Q: How does a binder grip a mostly helical surface where oily side chains lie among arginines and acids? It has to cover the nonpolar parts without stranding a charge. The target is an HPt domain-containing protein from Bordetella, possibly just one domain of it, and the binder is a nanobody.

Target sequence: MLLDLQTLAELYPDRAGRCQFLRRAVEILRDDRRDLRRALAGRACARAGDLAHRIQGSVAFLTGQPEQAASLLQPLARAIKQGLPPGSQQVQDIAQAHLLALESTIEKTIGELEP

Starting nanobody: QVQLVESGGGLVQAGGSLRLSCAASGRNVSSLSFGWFRQAPGKEREIVGAISSSGSDTYYADSVRGRVTISRDYAQNTVYLQMNSLKPEDTAVYYCAASHLWSPRYPGDEGIIAYWGQGTQVTVSS

Structure prediction before any mutation:
Amino acid sequence: MLLDLQTLAELYPDRAGRCQFLRRAVEILRDDRRDLRRALAGRACARAGDLAHRIQGSVAFLTGQPEQAASLLQPLARAIKQGLPPGSQQVQDIAQAHLLALESTIEKTIGELEP
Amino acid sequence: QVQLVESGGGLVQAGGSLRLSCAASGRNVSSLSFGWFRQAPGKEREIVGAISSSGSDTYYADSVRGRVTISRDYAQNTVYLQMNSLKPEDTAVYYCAASHLWSPRYPGDEGIIAYWGQGTQVTVSS
Repeated sequence: MLLDLQTLAELYPDRAGRCQFLRRAVEILRDDRRDLRRALAGRACARAGDLAHRIQGSVAFLTGQPEQAASLLQPLARAIKQGLPPGSQQVQDIAQAHLLALESTIEKTIGELEP
Repeated sequence: QVQLVESGGGLVQAGGSLRLSCAASGRNVSSLSFGWFRQAPGKEREIVGAISSSGSDTYYADSVRGRVTISRDYAQNTVYLQMNSLKPEDTAVYYCAASHLWSPRYPGDEGIIAYWGQGTQVTVSS
């Protein structure tokens, strides 16, 4: 997934401020992803559902692609509502992998903004 | 993108109550976390409180704890700040703020906030 660099530049027009936003955003995304993994492992389905909803919004904002964010997170949200049936590990793993890739994209973009 | 419009400000006597509203419109508004900030004349802007996108987490600054409540209406995409037992020290311009990344877990993280309202004046007379 690619970042919506145009919207981010409009919201954070100063390059140093945009870099600080991205550093904070990647920390928050990592914390949320780790919290989601923990909630899923503990079968805390109400909390996992809240985290999946929040993460979908974060991904939609960062990428400017709400349909791609929904395609990633809605299968997981449905599995959570169904009580994490035995086949749900695959949708969990797919979400984890794509979120890790987005975090890497953010880190790369930070590196490109810094001298 | 997202627009935030505050309303409900005005003049109220000390000990009174007031409810502020923040109506959100635009894309992806159901996933926003919201905060209320205030700025008194000659002072720095400070957080009053925040609410997560699901409504399950809230934060209140110590200066208002026990006197304010944040709630949200998902059908109207509106966030409320109910303020009770108002004091003259609560006189300020109150701002609605929102972000998809910001949350009550990080209450002082203004740099992550993407959207701000124009503000609504609250004046508490003694």

A: The binder approaches with its three variable loops, CDR1, CDR2 and CDR3. Every structure and binding effect here is a computer prediction, not a measurement. Numbering runs sequentially along each chain, without an antibody scheme. Each design makes one swap in the parent, the best binder so far.

Q: In CDR1, Asn28 hydrogen-bonds to the backbone of target Gly57. What does N28T do?

A: The design scores level with the parent, which stays. Threonine gives up the bond and only grazes target Ala60 and Pro66, so that bond seems dispensable.

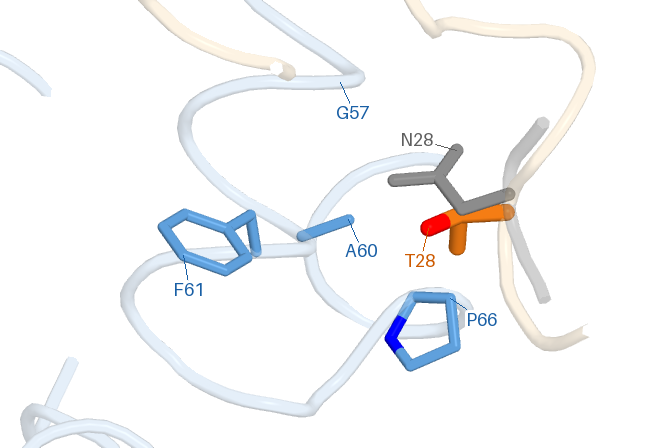
N28T beside target Gly57, Ala60, Phe61 and Pro66, with the old side chain gray, the new one orange and target residues blue. These views use one predicted model apiece and draw its polar contacts as dashes; the text goes by what most predictions agree on, which may be fewer bonds.

Q: Asp109 in CDR3 lies against target Arg24 and forms a salt bridge with it. How does D109V fare?

A: It scores far below the parent. No reliable binding arrangement emerges, so there are no new contacts to describe. Valine cannot answer the arginine's charge, which suggests this pairing helps anchor the loop.

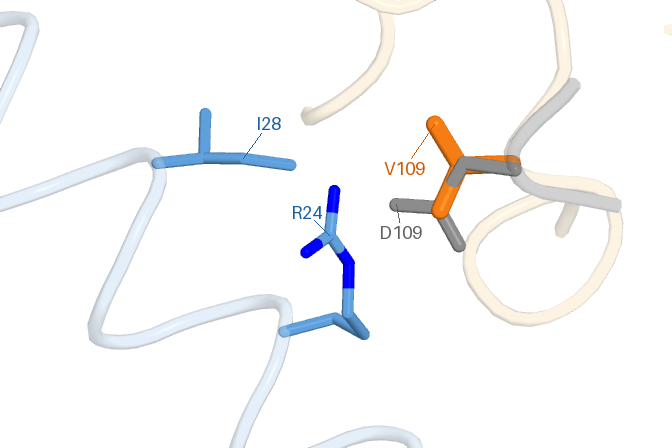
D109V with target Arg24 and Ile28.

Q: Trp102 in CDR3 hydrogen-bonds through its backbone to target Arg54. What about W102F?

A: This one scores above the parent and takes its place. Phenylalanine keeps the backbone bond. Binder Asp57 gains a salt bridge to target Arg47, and the backbone of binder His100 bonds to target Arg54, while binder Ser30 and Tyr106 let go of target His53 and Ile28, respectively. The smaller ring may let neighboring residues settle better.

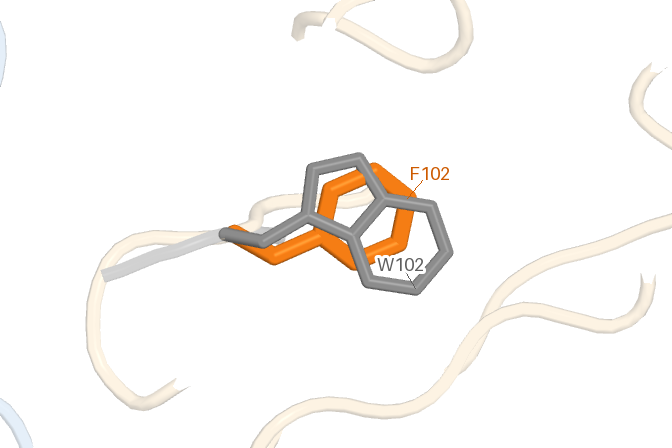
W102F, with no target residue near enough to draw.

Q: Tyr115 in CDR3 rests against target Leu11. What follows from Y115I?

A: The score falls far below the parent's. Isoleucine finds no lasting contact, binder Ile112 leaves target Ala25, and binder His100 loses its bond to target Arg54. Being oily is evidently not enough; a branched side chain may be a poor substitute for a flat ring here.

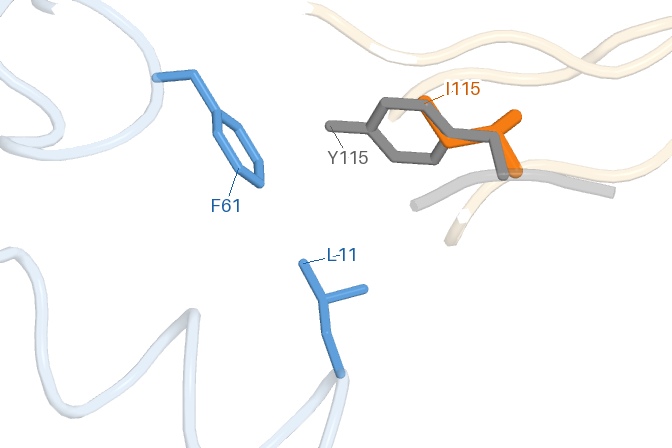
Y115I with target Leu11 and Phe61.

Q: Ser31 in CDR1 sits against target His53. And S31N?

A: It scores below the parent. Asparagine hydrogen-bonds to both the side chain and backbone of target His53 and touches target Gly57, but binder His100 loses its bond to target Arg54. The new bonds may come at the cost of the fit nearby.

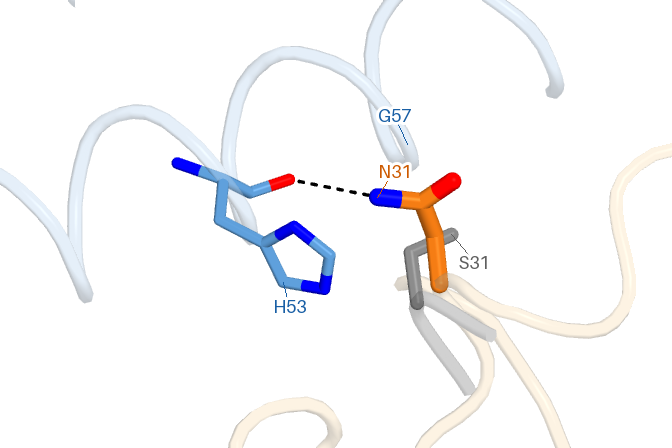
S31N with target His53 and Gly57.

Q: Ser103 in CDR3 just brushes target Arg54. Where does S103G land?

A: Far below the parent. Glycine makes no persistent contact. Binder Tyr106 regains target Ile28, but the links from binder Asn28, Asp57 and His100 to target Gly57, Arg47 and Arg54, respectively, disappear. Glycine's flexibility may loosen the loop.

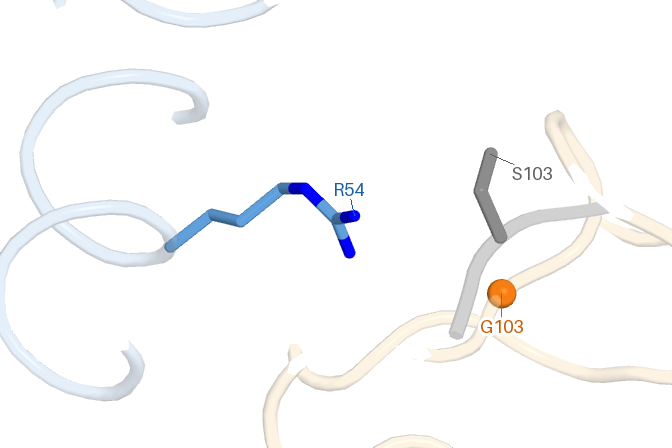
S103G with target Arg54.

Q: Ala114 in CDR3 touches target Phe61. What happens with A114Y?

A: The design scores far below the parent. Tyrosine reaches target Leu11, Phe21 and Phe61, and contacts form elsewhere with target Arg54 and Ile28. However, binder Asn28 and His100 both lose target Gly57, and His100 also loses its bond to target Arg54. The large ring probably pushes the interface out of its preferred fit.

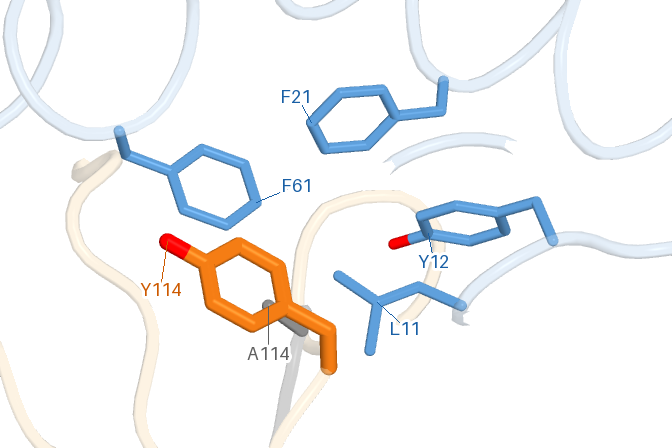
A114Y with target Leu11, Tyr12, Phe21 and Phe61.

Q: Gly111 in CDR3 makes glancing contact with target Tyr12 and Phe21. How does G111F compare?

A: It scores about even, so the parent stays. The new residue lies against target Gln20 and Arg24, and its backbone bonds to target Tyr12. Binder Ser30 gains a bond to target His53, while binder Ile112 and Tyr115 lose target Ala25 and Leu11, respectively. Gains and losses appear to cancel.

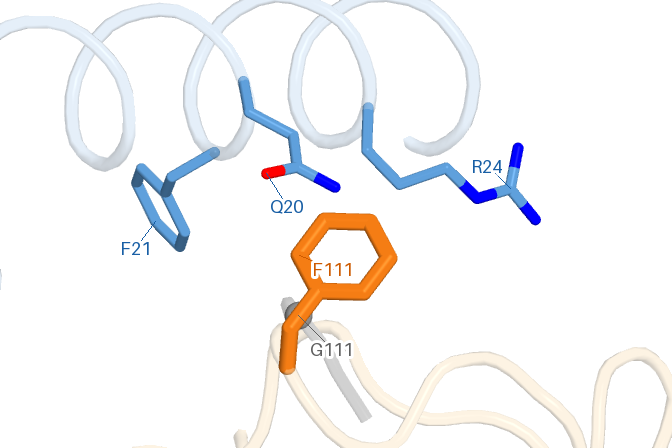
G111F with target Gln20, Phe21 and Arg24.

Q: Ser33 in CDR1 hydrogen-bonds to target Arg54. What comes of S33E?

A: A score far below the parent's. Glutamate forms a salt bridge with that arginine, while the backbone of binder His100 loses its bond to it. Complementary charge does not guarantee a fit, and the longer side chain may crowd a spot that suits serine.

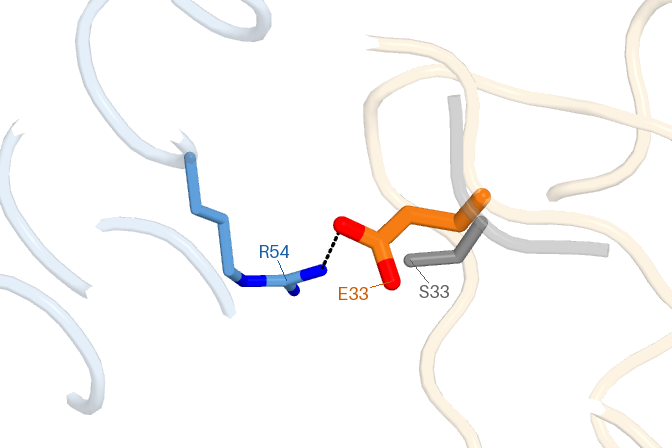
S33E with target Arg54.

Q: Pro107 in CDR3 has no consistent contact with the target. What does P107S do?

A: It scores above the parent and becomes the new one, carrying Phe102 along. Serine makes no consistent contact either, but the binder repositions. Its Asp57 and Phe102 engage target Arg54, by salt bridge and packing respectively, and its Ser103 meets target Ile28. Binder Asn28 and His100 lose their hydrogen bonds, and binder Ser54 leaves target Asp50. Removing proline's rigid ring may let the loop take a more suitable shape.

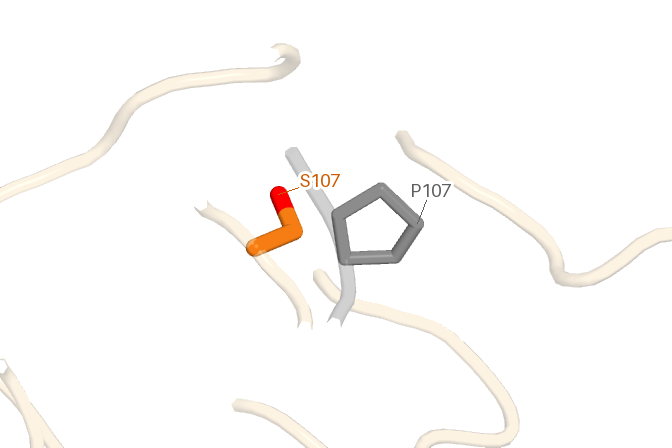
P107S, with no target residue close enough to show.

Q: Ile113 in CDR3 lightly touches target Tyr12. What about I113L?

A: That design scores far below the parent. Leucine makes the same faint contact, so the contacts do not explain the drop. Isoleucine's branching next to the backbone might support the loop's shape.

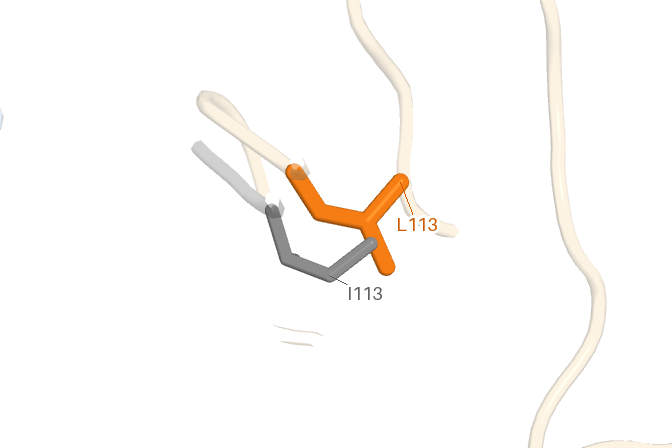
I113L, with no target residue within drawing range.

Q: Leu101 in CDR3 nestles among target Phe21, Ala25, Ile28 and Ser58. How does L101D turn out?

A: It comes in far below the parent. The binder moves, and aspartate lies against target Arg54 instead. Binder Ile112 picks up target Phe21, but binder Asp57, Phe102 and Ser103 lose target Arg47, Arg54 and Ile28, respectively. Burying a charge in that largely nonpolar pocket is probably too costly.

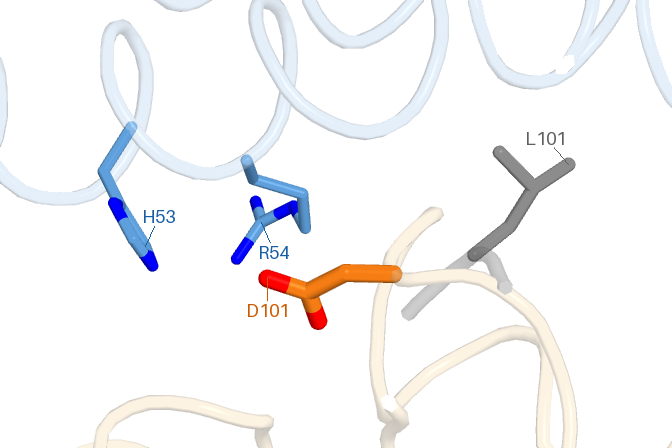
L101D with target His53 and Arg54, the old binder overlaid on the new pose.

Q: Back at binder Tyr115, which rests against target Leu11, what does Y115H give?

A: A score much like the parent's, so tyrosine stays. Histidine only skims target Leu11. Since histidine is tolerated and isoleucine, in an earlier parent, is not, a flat ring may matter more than close packing against that leucine.

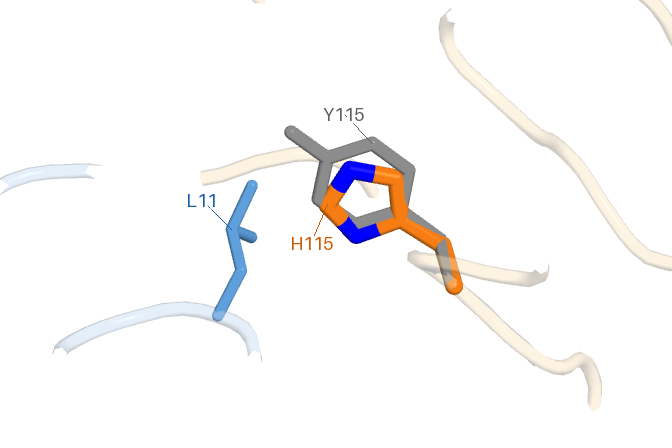
Y115H with target Leu11.

Q: Ser52 in CDR2 holds no regular contact with the target. And S52Y?

A: The result scores far below the parent. Tyrosine just reaches target Arg54, and binder Asp57 loses its salt bridge to that residue. The ring may obstruct the pairing while offering little in return.

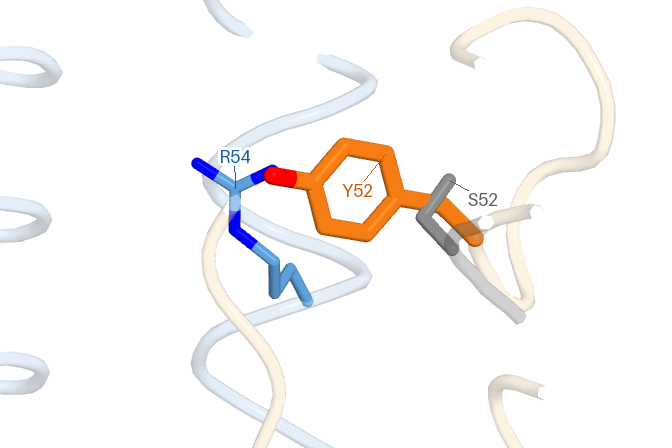
S52Y with target Arg54.

Q: Arg105 in CDR3 forms a salt bridge with target Asp31. What is the effect of R105S?

A: The two score about the same, and the parent is kept. Serine has no stable partner on the target. The lost bridge seems to contribute little, perhaps because water satisfies those charges nearly as well.

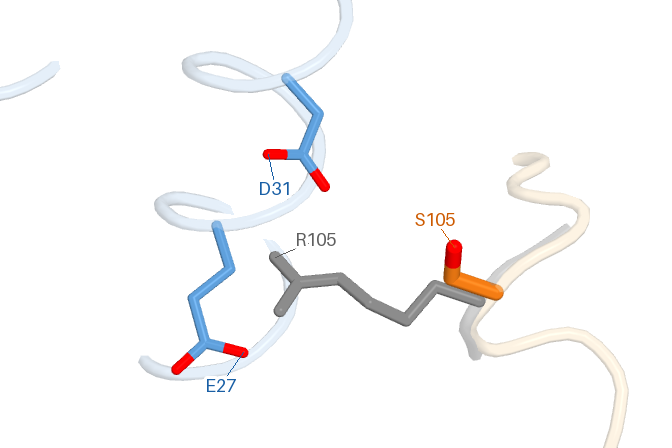
R105S with target Glu27 and Asp31.

Q: Tyr106 in CDR3 lies across target Arg24, Glu27 and Ile28, and hydrogen-bonds to that glutamate. How does Y106K do?

A: It scores below the parent. Lysine makes a salt bridge with target Glu27, and binder Arg105 adds packing with target Asp31 and a bridge to target Asp35. These charge pairs apparently cannot replace the ring's broad coverage of the helix.

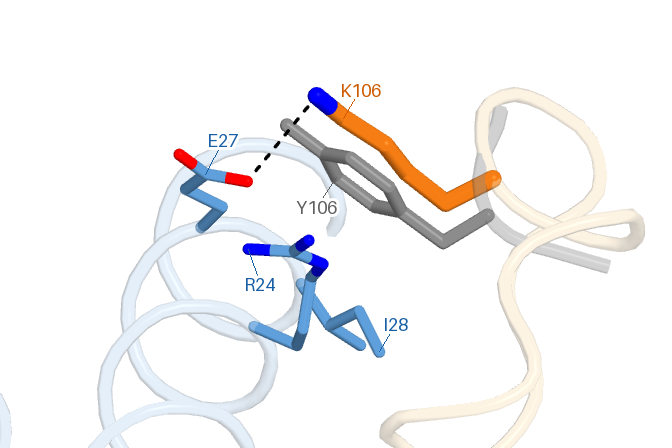
Y106K with target Arg24, Glu27 and Ile28.

Q: Binder Leu101 occupies the pocket of target Phe21, Ala25, Ile28 and Ser58. What about L101F?

A: The design ends up below the parent. Phenylalanine keeps those contacts and adds target Phe61 and Leu62. Binder Ser56 gains a bond to target Asp50, but binder Phe102 comes off target Arg54. The ring suits the pocket's chemistry better than aspartate does, yet may be too bulky.

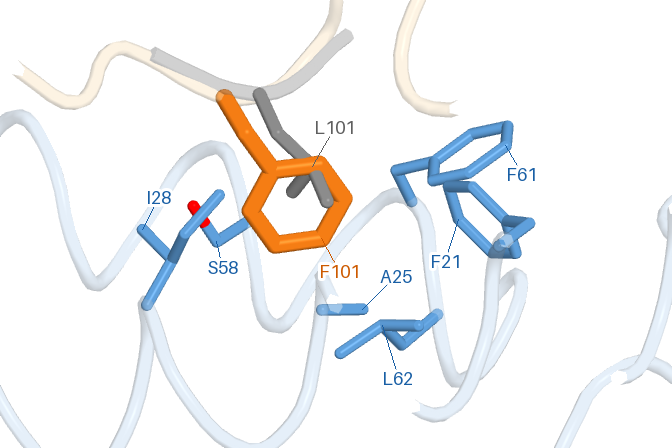
L101F with target Phe21, Ala25, Ile28, Ser58, Phe61 and Leu62.

Q: Which design is best overall?

A: The one carrying W102F and P107S. It scores far above the starting nanobody, and its interface is predicted with confidence.

Final sequence: QVQLVESGGGLVQAGGSLRLSCAASGRNVSSLSFGWFRQAPGKEREIVGAISSSGSDTYYADSVRGRVTISRDYAQNTVYLQMNSLKPEDTAVYYCAASHLFSPRYSGDEGIIAYWGQGTQVTVSS

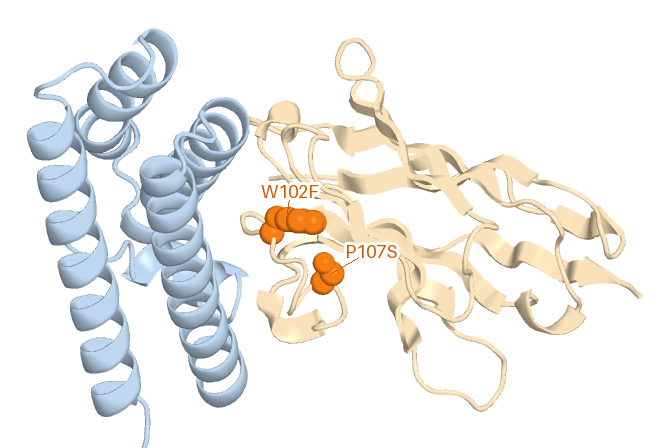
The final complex, with the target pale blue, the binder pale orange and side chains that differ from the start as orange spheres.

Q: What does this target want from a binder?

A: The predictions favor an interface carried mainly by CDR3. Binder position 101 wants a medium-sized nonpolar side chain, leucine, in the pocket around target Phe21, Ala25 and Ile28. Binder Asp109 supplies an acid for target Arg24, and binder Tyr106 covers the same helix with a ring. Binder Phe102 lies against target Arg54, while binder Asp57 in CDR2 pairs with target Arg47 and Arg54. Near target Leu11, the binder does best with a small residue at 114 and tyrosine or histidine at 115.

Loop shape also appears to count: the predictions prefer serine to proline at binder position 107, serine to glycine at 103, and isoleucine to leucine at 113. They argue against charge or extra bulk at 101, and against the larger side chains tried in place of binder Ser31, Ser33 and Ser52. Added contacts alone are a poor guide to predicted binding, since they often come at the expense of existing ones.